Reading the interface of a minibinder for a MobA-like NTP transferase domain

The starting design is a 69-residue minibinder that lays its second and fourth helices against a MobA-like NTP transferase domain-containing protein from Actinomycetaceae. All structures and changes in binding described here are computed predictions, and none is confirmed by measurement.

Target sequence, possibly one domain of the protein: MSERPAGPAAVDVVVLAGGTGRRLGGARKPDVVARGARLLDHVLAGLAGLAPSASTTGGAEGPPGRVVVVAPEEVALPPGVLRALEDPPLGGPVAGLAAGLARLARAPGPSALTGVVTCDAPESWRALPALIAEVRQGGDARDGACVREADRVQYLLGVYRTVALSECVAPGGAGLRNAPVRRVLGRLAVAHVDLGALGRAAHDLDTWEEVRAWDADG

Starting design: SRAEDEALLEELRREGGLSEIQYRLLRFYYFKMRAAGEISREELREIFERYKEDPEEFIEELMRRFYNQ

In silico complex, binder last:
């Protein structure tokens, strides 16, 4: 980061991939295969396709950032992707996010913006450019932007100023465990973005019916 | 070279009629294996020819190779 040319800052991405799929019979959702690949790999490939050749970024303007996947060791990760996990495991998505951010805080150090996605929405990466633009256009008063679909705010599909997000999920340096996402991230100054034509990016796959429907469309 | 890799991938996309998603996955798995020295252009072509009637299975085979190495 400090050695890069002047230009838009990189955007790091935290991919939440922990936990078991409730409605998928206990199967690990990141490992579920549809459209020829794991749900996790759809997200990772999408992130890679947004970046120029050297790394991943969610930004239309940014140089490449890092990707950290929050997942237990049983979930295989490709080379070039960082791993994190809250300790002890199963602390919930806020704790997982805090662990991902803590990993990114280590050298070479975090980007000014951090994207958050889950493997539950394999096309969620499509939303990141618009969210990055929203945060950058909102100036210093804005802590982030996340997707709103109908009346539901998707805090785990968003882009946030890294410092604000870190202080929010890990006040005093320790990640909050078993905390509701809305209660924690709802405290940030977050724009709620209705993506219109990109509404598919907000679509979680929570049941086998949804996975099969998504699979058949591809 | 990277240019030769790109040309091959475009050729396979056209020949196989790969969807946008299939092409994205092809690029993801291939370039990561390429950077690790785990696949050659010739090997990718051989896999494609084996599965050319079934693009989804072609991509699944790349995934299996990627994670089983």
């Amino acid at each position: 980061m400090s050695e890069r040319p002047a230009g838009p800052a990189a955007v790091d991405v935290v991919v939440l991939a922990g936990g078991t799929g409730r409605r998928l019979g206990g199967a690990r959702k990141p490992d579920v295969v549809a459209r020829g690949a794991r749900l996790l790999d759809h997200v990772l490939a999408g992130l890679a396709g947004l970046a120029p050749s050297a790394s991943t970024t969610g930004g239309a303007e940014g140089p490449p950032g890092r990707v950290v996947v929050v997942a237990p060791e049983e979930v295989a990760l490709p080379p070039g992707v960082l791993r994190a996990l809250e300790d002890p495991p199963l602390g919930g998505p806020v704790a997982g996010l805090a662990a991902g951010l803590a990993r990114l805080a280590r050298a070479p150090g975090p980007s000014a913006l951090t994207g958050v996605v889950t493997c539950d929405a394999p096309e969620s990466w499509r939303a990141l450019p618009a969210l990055i633009a929203e945060v950058r256009q909102g100036g210093d008063a804005r802590d982030g932007a996340c997707v709103r679909e109908a009346d539901r705010v998707q805090y785990l599909l968003g882009v946030y100023r890294t410092v604000a997000l870190s202080e929010c999920v890990a006040p005093g340096g320790a990640g909050l465990r078993n905390a509701p996402v809305r209660r924690v991230l709802g405290r940030l100054a977050v724009a709620h973005v209705d993506l219109g034509a990109l509404g598919r990016a907000a679509h979680d796959l929570d049941t086998w019916e949804e996975v099969r429907a998504w699979d058949a469309d591809g | 070279s990277r240019a030769e890799d790109e040309a091959l991938l475009e050729e396979l996309r056209r020949e196989g009629g790969l969807s946008e998603i299939q092409y994205r996955l092809l690029r993801f798995y291939y370039f990561k294996m390429r950077a690790a020295g785990e696949i050659s252009r010739e090997e990718l072509r051989e896999i494609f020819e084996r599965y050319k009637e079934d693009p989804e299975e072609f991509i699944e085979e790349l995934m299996r190779r990627f994670y089983n190495q």

Along binder helix 2, Glu20, Ile21 and Arg24 meet target Arg126, Arg35 and Trp125, respectively. Binder Leu25, Phe28 and Tyr29 face the target helix spanning Asp41 to Ala48, and binder Lys32 reaches the target loop bearing Pro78 and Pro79. On helix 4, Glu56, Glu60 and Met63 follow the target loop around Gly36, while Phe66 meets the two prolines and Tyr67 lies against target Arg38 and Asp41. Each new design makes one or more replacements in the best design so far, initially the starting design.

1. Is complex formation with the target favoured or disfavoured by Y67M?

Result: Strongly disfavoured, by prediction. Binder Tyr67 hydrogen-bonds to target Arg38 and Asp41 and rests against Ala76. Methionine has neither the hydroxyl nor the ring, which plausibly explains the loss, although the new design cannot be placed reliably enough to read its contacts. Tyr67 stays.

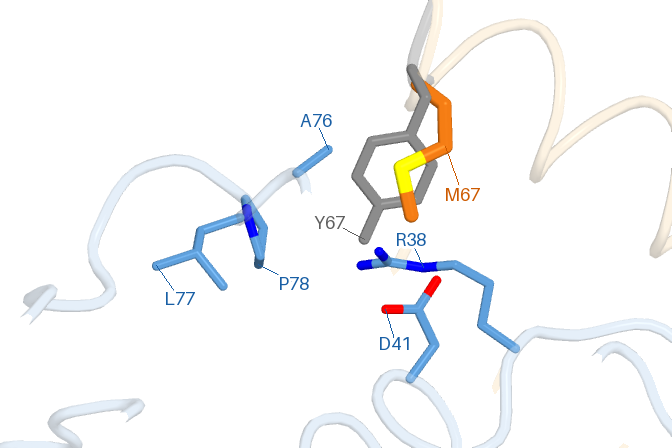
Y67M laid onto the earlier pose, with the old side chain in gray, the new one in orange and target residues, including Arg38, Asp41 and Ala76, in blue. Here and below, any dashes link polar atoms that lie close in one sampled model; the discussion ignores those that don't recur across predictions.

2. Statement: Y29N together with Y67D would impair recognition of the target. True?

Result: True, recognition is predicted to be severely impaired. Both binder tyrosines hydrogen-bond to target Asp41. The shorter replacements probably cannot reach it, and aspartate would bring negative charge toward an acidic partner. No dependable arrangement of the complex emerges, and the loss cannot be divided between the replacements. Neither is kept.

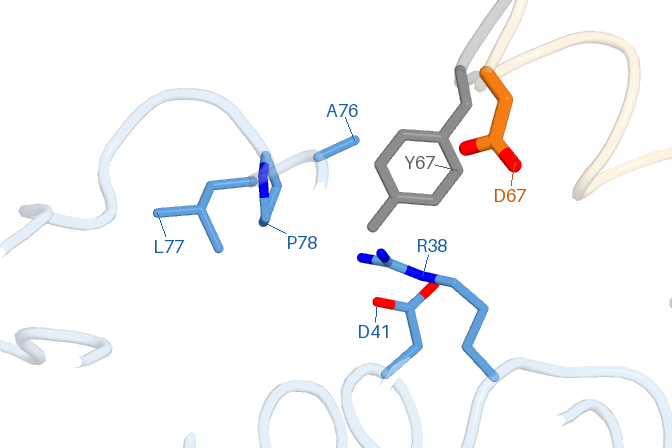
Y67D laid onto the earlier pose, near target Arg38, Asp41 and Ala76.

3. What is the likely effect of Y29Q?

Result: A large predicted loss in binding. Glutamine can form hydrogen bonds, so polarity alone seems insufficient to replace binder Tyr29, whose rigid ring lies against target Asp41 and presents the hydroxyl to it. Where the glutamine would sit remains uncertain. The starting design is still the best design so far.

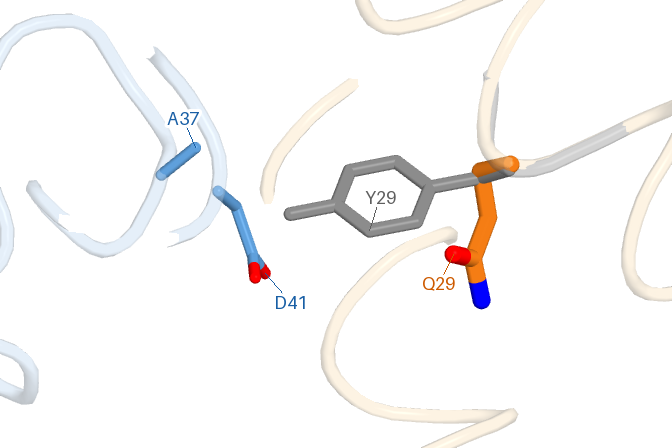
Y29Q laid onto the earlier pose, beside target Ala37 and Asp41.

4. Is complex formation favoured or disfavoured by E56R?

Result: Favoured, according to the prediction. On helix 4, Glu56 touches target Arg35 and hydrogen-bonds to the Gly36 backbone, but sits near the similarly charged Asp215. Arginine keeps the Arg35 contact and trades Gly36 for a salt bridge with Asp215 and hydrogen bonds to the backbones of Asp215 and Gly218. Turning repulsion into attraction probably accounts for the gain. E56R is carried forward.

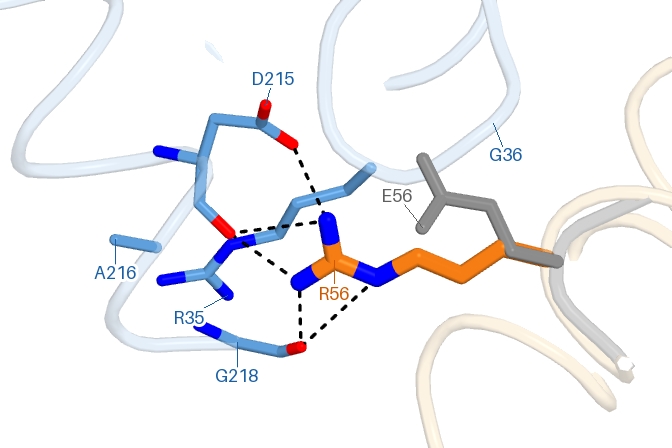
E56R with target Arg35, Gly36, Asp215 and Gly218.

5. Statement: M63Q would impair recognition of the target. True?

Result: Not true; predicted recognition stays about steady. Binder Met63 makes nonpolar contact with target Val33 and Ala37. Glutamine retains Ala37, gives up Val33 and hydrogen-bonds to the Arg38 backbone, so the polar gain may offset the lost packing. Met63 stays.

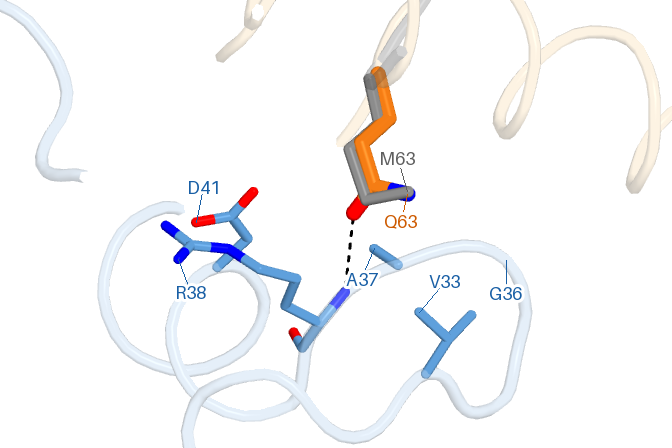
M63Q with target Val33, Ala37 and Arg38.

6. What is the likely effect of I21E?

Result: A large predicted gain in binding. On helix 2, Ile21 simply leans against target Arg35, whereas glutamate forms a salt bridge with it and also contacts His42. Nearby, binder Arg24 gains contact with target Ala45 but comes close to the positive Arg126, and binder Glu20 loses its salt bridge to that arginine. Matching the charge of Arg35 appears to outweigh these costs. I21E joins E56R in the best design so far.

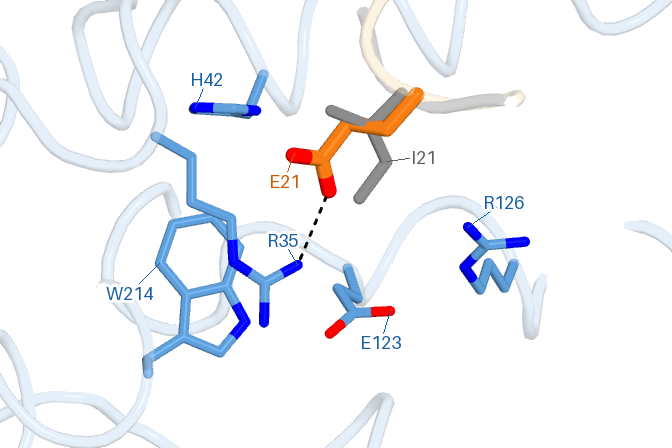
I21E with target Arg35, His42 and Arg126.

7. Is complex formation favoured or disfavoured by E60R?

Result: Neither; modelled formation is essentially unaffected. Both glutamate and arginine at this helix 4 position rest against target Gly36. Neither has a charged partner on the target, which may be why reversing the charge matters so little here. Glu60 stays.

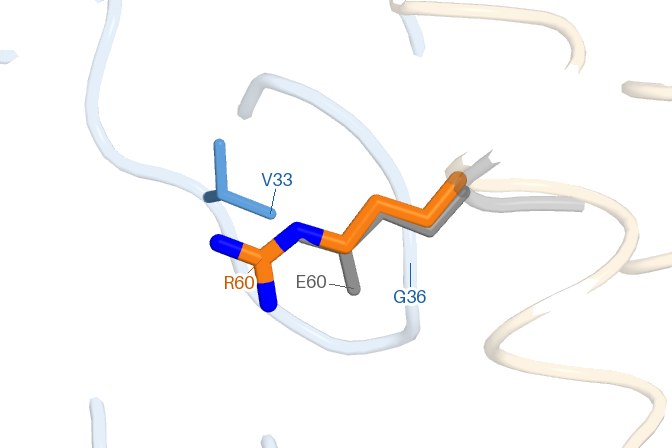
E60R beside target Val33 and Gly36.

8. Statement: K32R together with F66L would impair recognition of the target. True?

Result: Not true; recognition is expected to improve. Binder Arg32 preserves lysine's contact with target Pro78 and its hydrogen bond to the Pro79 backbone, and now also lies against Pro79. Binder Leu66 touches only Pro79, where phenylalanine meets both prolines. Meanwhile, binder Tyr67 gains contact with target Leu77 and Pro78, and binder Tyr29 with target Ala37. The smaller leucine may let the tyrosines settle closer, but this design alone cannot assign the credit. Both replacements are carried forward.

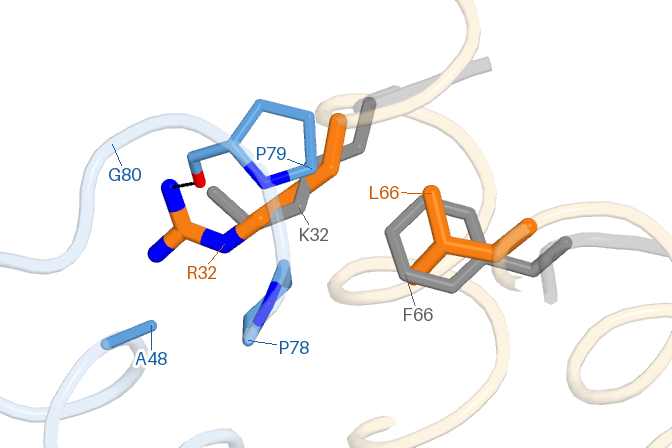
K32R and F66L around target Pro78 and Pro79.

9. What is the likely effect of E21I?

Result: A predicted loss in binding. Restoring isoleucine removes the salt bridge to target Arg35 and leaves only glancing contact with Arg35, His42 and Arg126. Binder Arg24 is no longer close to the like charge of Arg126, and binder Leu25 takes over its contact with target Ala45, but these shifts evidently do not compensate. This supports the value of the charge pair, and Glu21 stays.

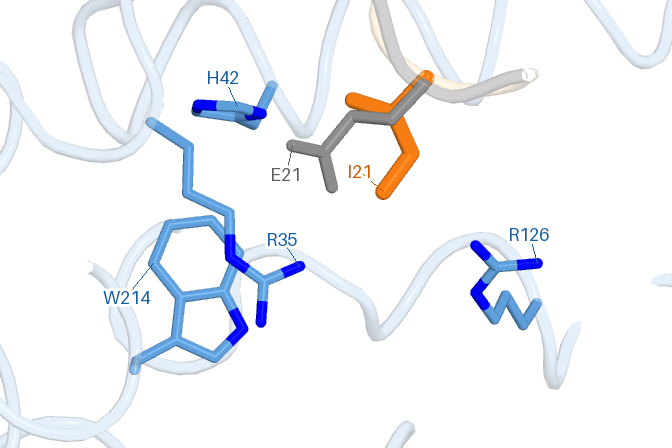
E21I with target Arg35, His42 and Arg126.

10. Is complex formation favoured or disfavoured by R32Y?

Result: Neither; computed formation is about the same. Tyrosine loses the hydrogen bond to the backbone of target Pro79, but still covers both prolines and extends to Val81. Binder Phe28 also picks up target Asp41. Broader packing may balance the missing bond. Arg32 stays.

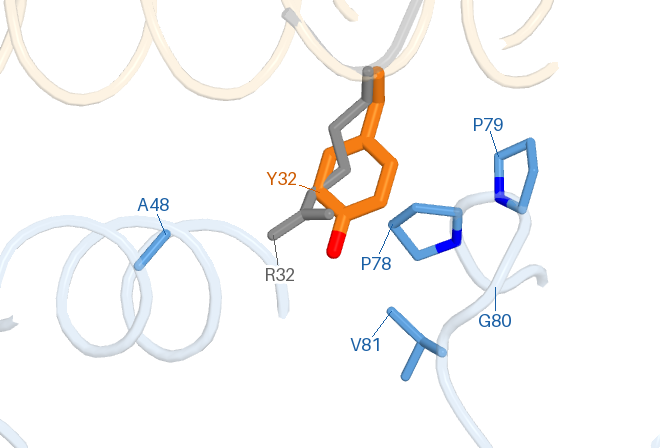
R32Y with target Pro78, Pro79 and Val81.

11. Statement: Y29H would impair recognition of the target. True?

Result: True, recognition is predicted to be impaired. Binder Tyr29 lies against target Ala37 and Asp41 and hydrogen-bonds to the aspartate. Histidine merely grazes Ala37. Though aromatic and polar, it seems too short to reach Asp41, which, alongside Y29Q, suggests that tyrosine's length and shape matter. Tyr29 stays.

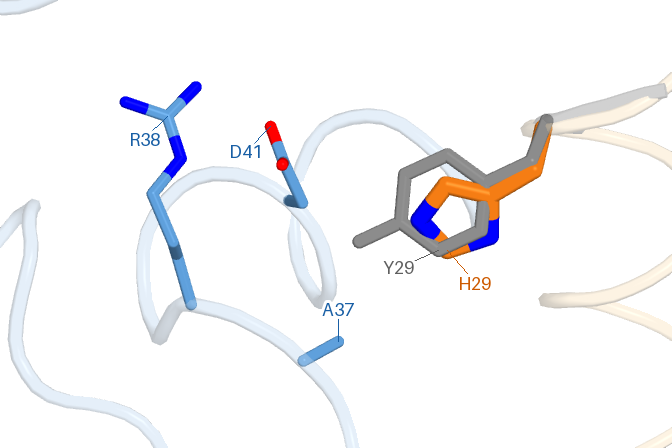
Y29H with target Ala37, Arg38 and Asp41.

12. What is the likely effect of L25N together with Y67K?

Result: A large loss in computed binding. On helix 2, Leu25 fits against target Ala37 and His42, while the polar asparagine only skims that surface. Binder Lys67 gives up tyrosine's hydrogen bonds to target Arg38 and Asp41 and its packing along Ala76 to Pro78, retaining just a faint approach to Asp31. The outcome fits the sensitivity seen with Y67M, though the share due to L25N is unknown. Neither replacement is kept.

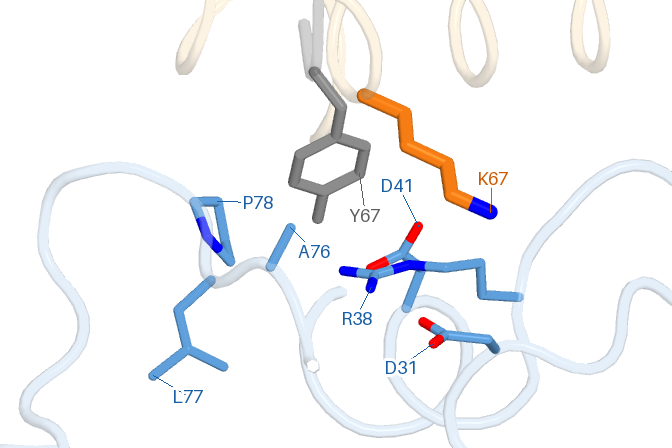
Y67K with target Asp31, Arg38, Asp41 and Ala76 to Pro78.

13. Is complex formation favoured or disfavoured by I59L?

Result: Neither; the prediction shows no real change. On helix 4, Ile59 hardly reaches target Gly36, and leucine makes fuller contact. Binder Arg56 also gains contact with Gly36, and binder Glu60 with target Val33. These additions bring no clear benefit, and the contacts alone do not explain why. Ile59 stays.

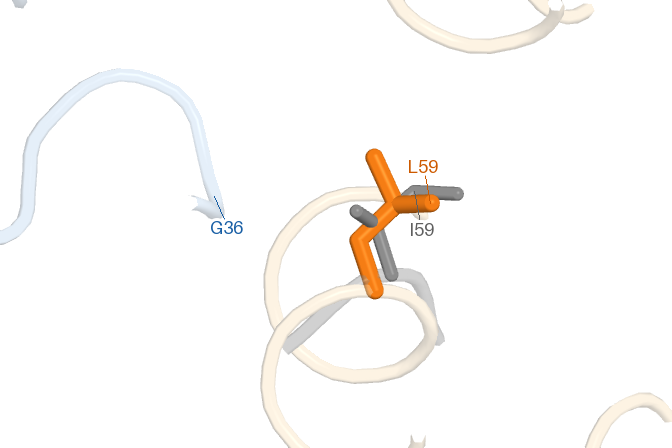
I59L beside target Gly36.

14. Statement: F28M together with R32F would impair recognition of the target. True?

Result: True, modelled recognition is impaired. Binder Phe28 spans target Leu44, Ala45, Ala48 and Pro78. Methionine keeps Leu44 and Ala45 and adds Asp41, but loses the rest. Binder Phe32 covers the prolines and target Val81 without the backbone hydrogen bond. Elsewhere, binder Leu25 gains target Asp41 and Ala45, while binder Tyr29 and Met63 lose target Ala37 and Val33, respectively. Because the similar R32Y is tolerated, F28M is the likelier cause, though it is not tested alone. Neither replacement is kept.

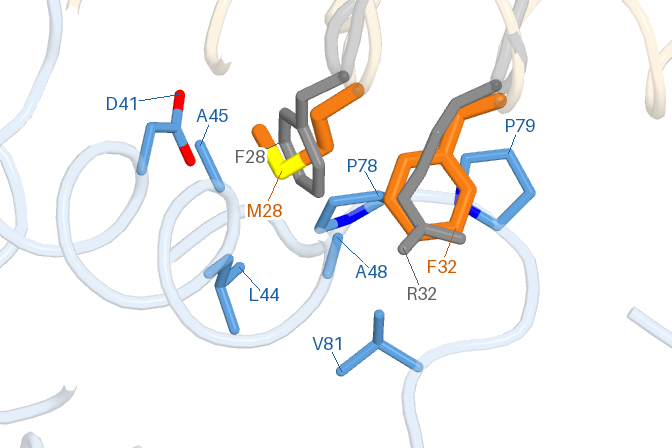
F28M and R32F with target Leu44, Ala45, Ala48, Pro78, Pro79 and Val81.

15. What is the likely effect of R32K?

Result: No real change in predicted binding. Like arginine, lysine lies against target Pro78 and Pro79 and hydrogen-bonds to the Pro79 backbone. Since this undoes K32R while retaining Leu66, it points to F66L as the main source of the gain in design 8. Arg32 stays.

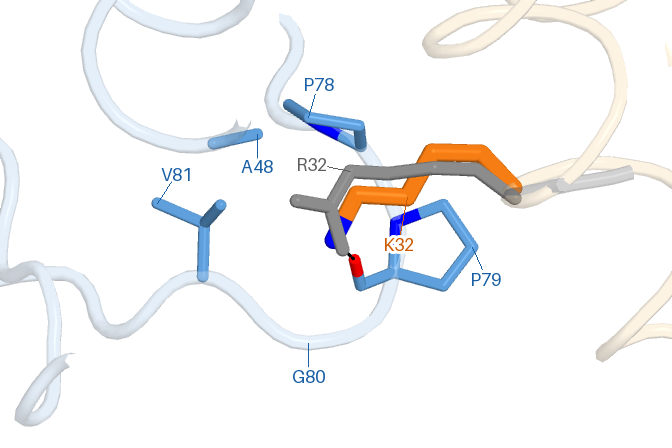
R32K with target Pro78, Pro79 and Val81.

The best design overall is design 8, which carries I21E, K32R, E56R and F66L. It is predicted to bind far better than the starting design, and its interface is modelled with confidence.

Final design: SRAEDEALLEELRREGGLSEEQYRLLRFYYFRMRAAGEISREELREIFERYKEDPREFIEELMRRLYNQ

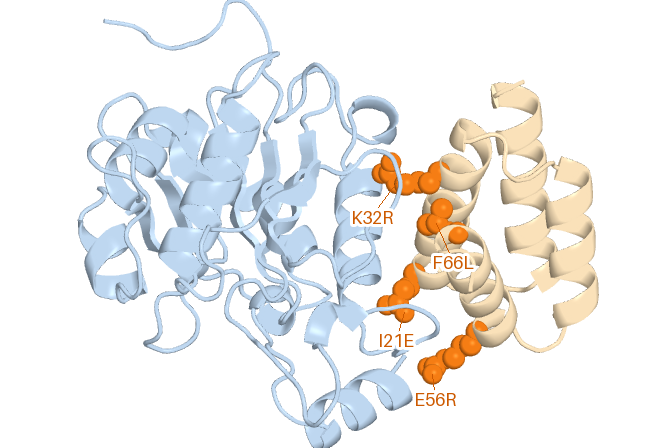
The final complex, with the target in pale blue, the binder in pale orange and the side chains of I21E, K32R, E56R and F66L as orange spheres.

Against this target, the predictions favour tyrosines at binder positions 29 and 67, both hydrogen-bonded to target Asp41, with Tyr67 also engaging target Arg38. They favour matched charges: glutamate at binder position 21 for target Arg35, and arginine at position 56 for target Asp215. Leucine appears preferable to phenylalanine at position 66, beside target Pro79. Binder Leu25 and Phe28 supply nonpolar packing that seems worth preserving, although the evidence comes only from paired replacements.

There is more freedom at binder position 32, where arginine, lysine and tyrosine fare alike, and the replacements tried at 59, 60 and 63 make little difference. The predictions argue against exchanging either tyrosine for a shorter or more flexible side chain, leaving target Arg35 with a nonpolar partner at position 21, or placing an acidic side chain beside target Asp215.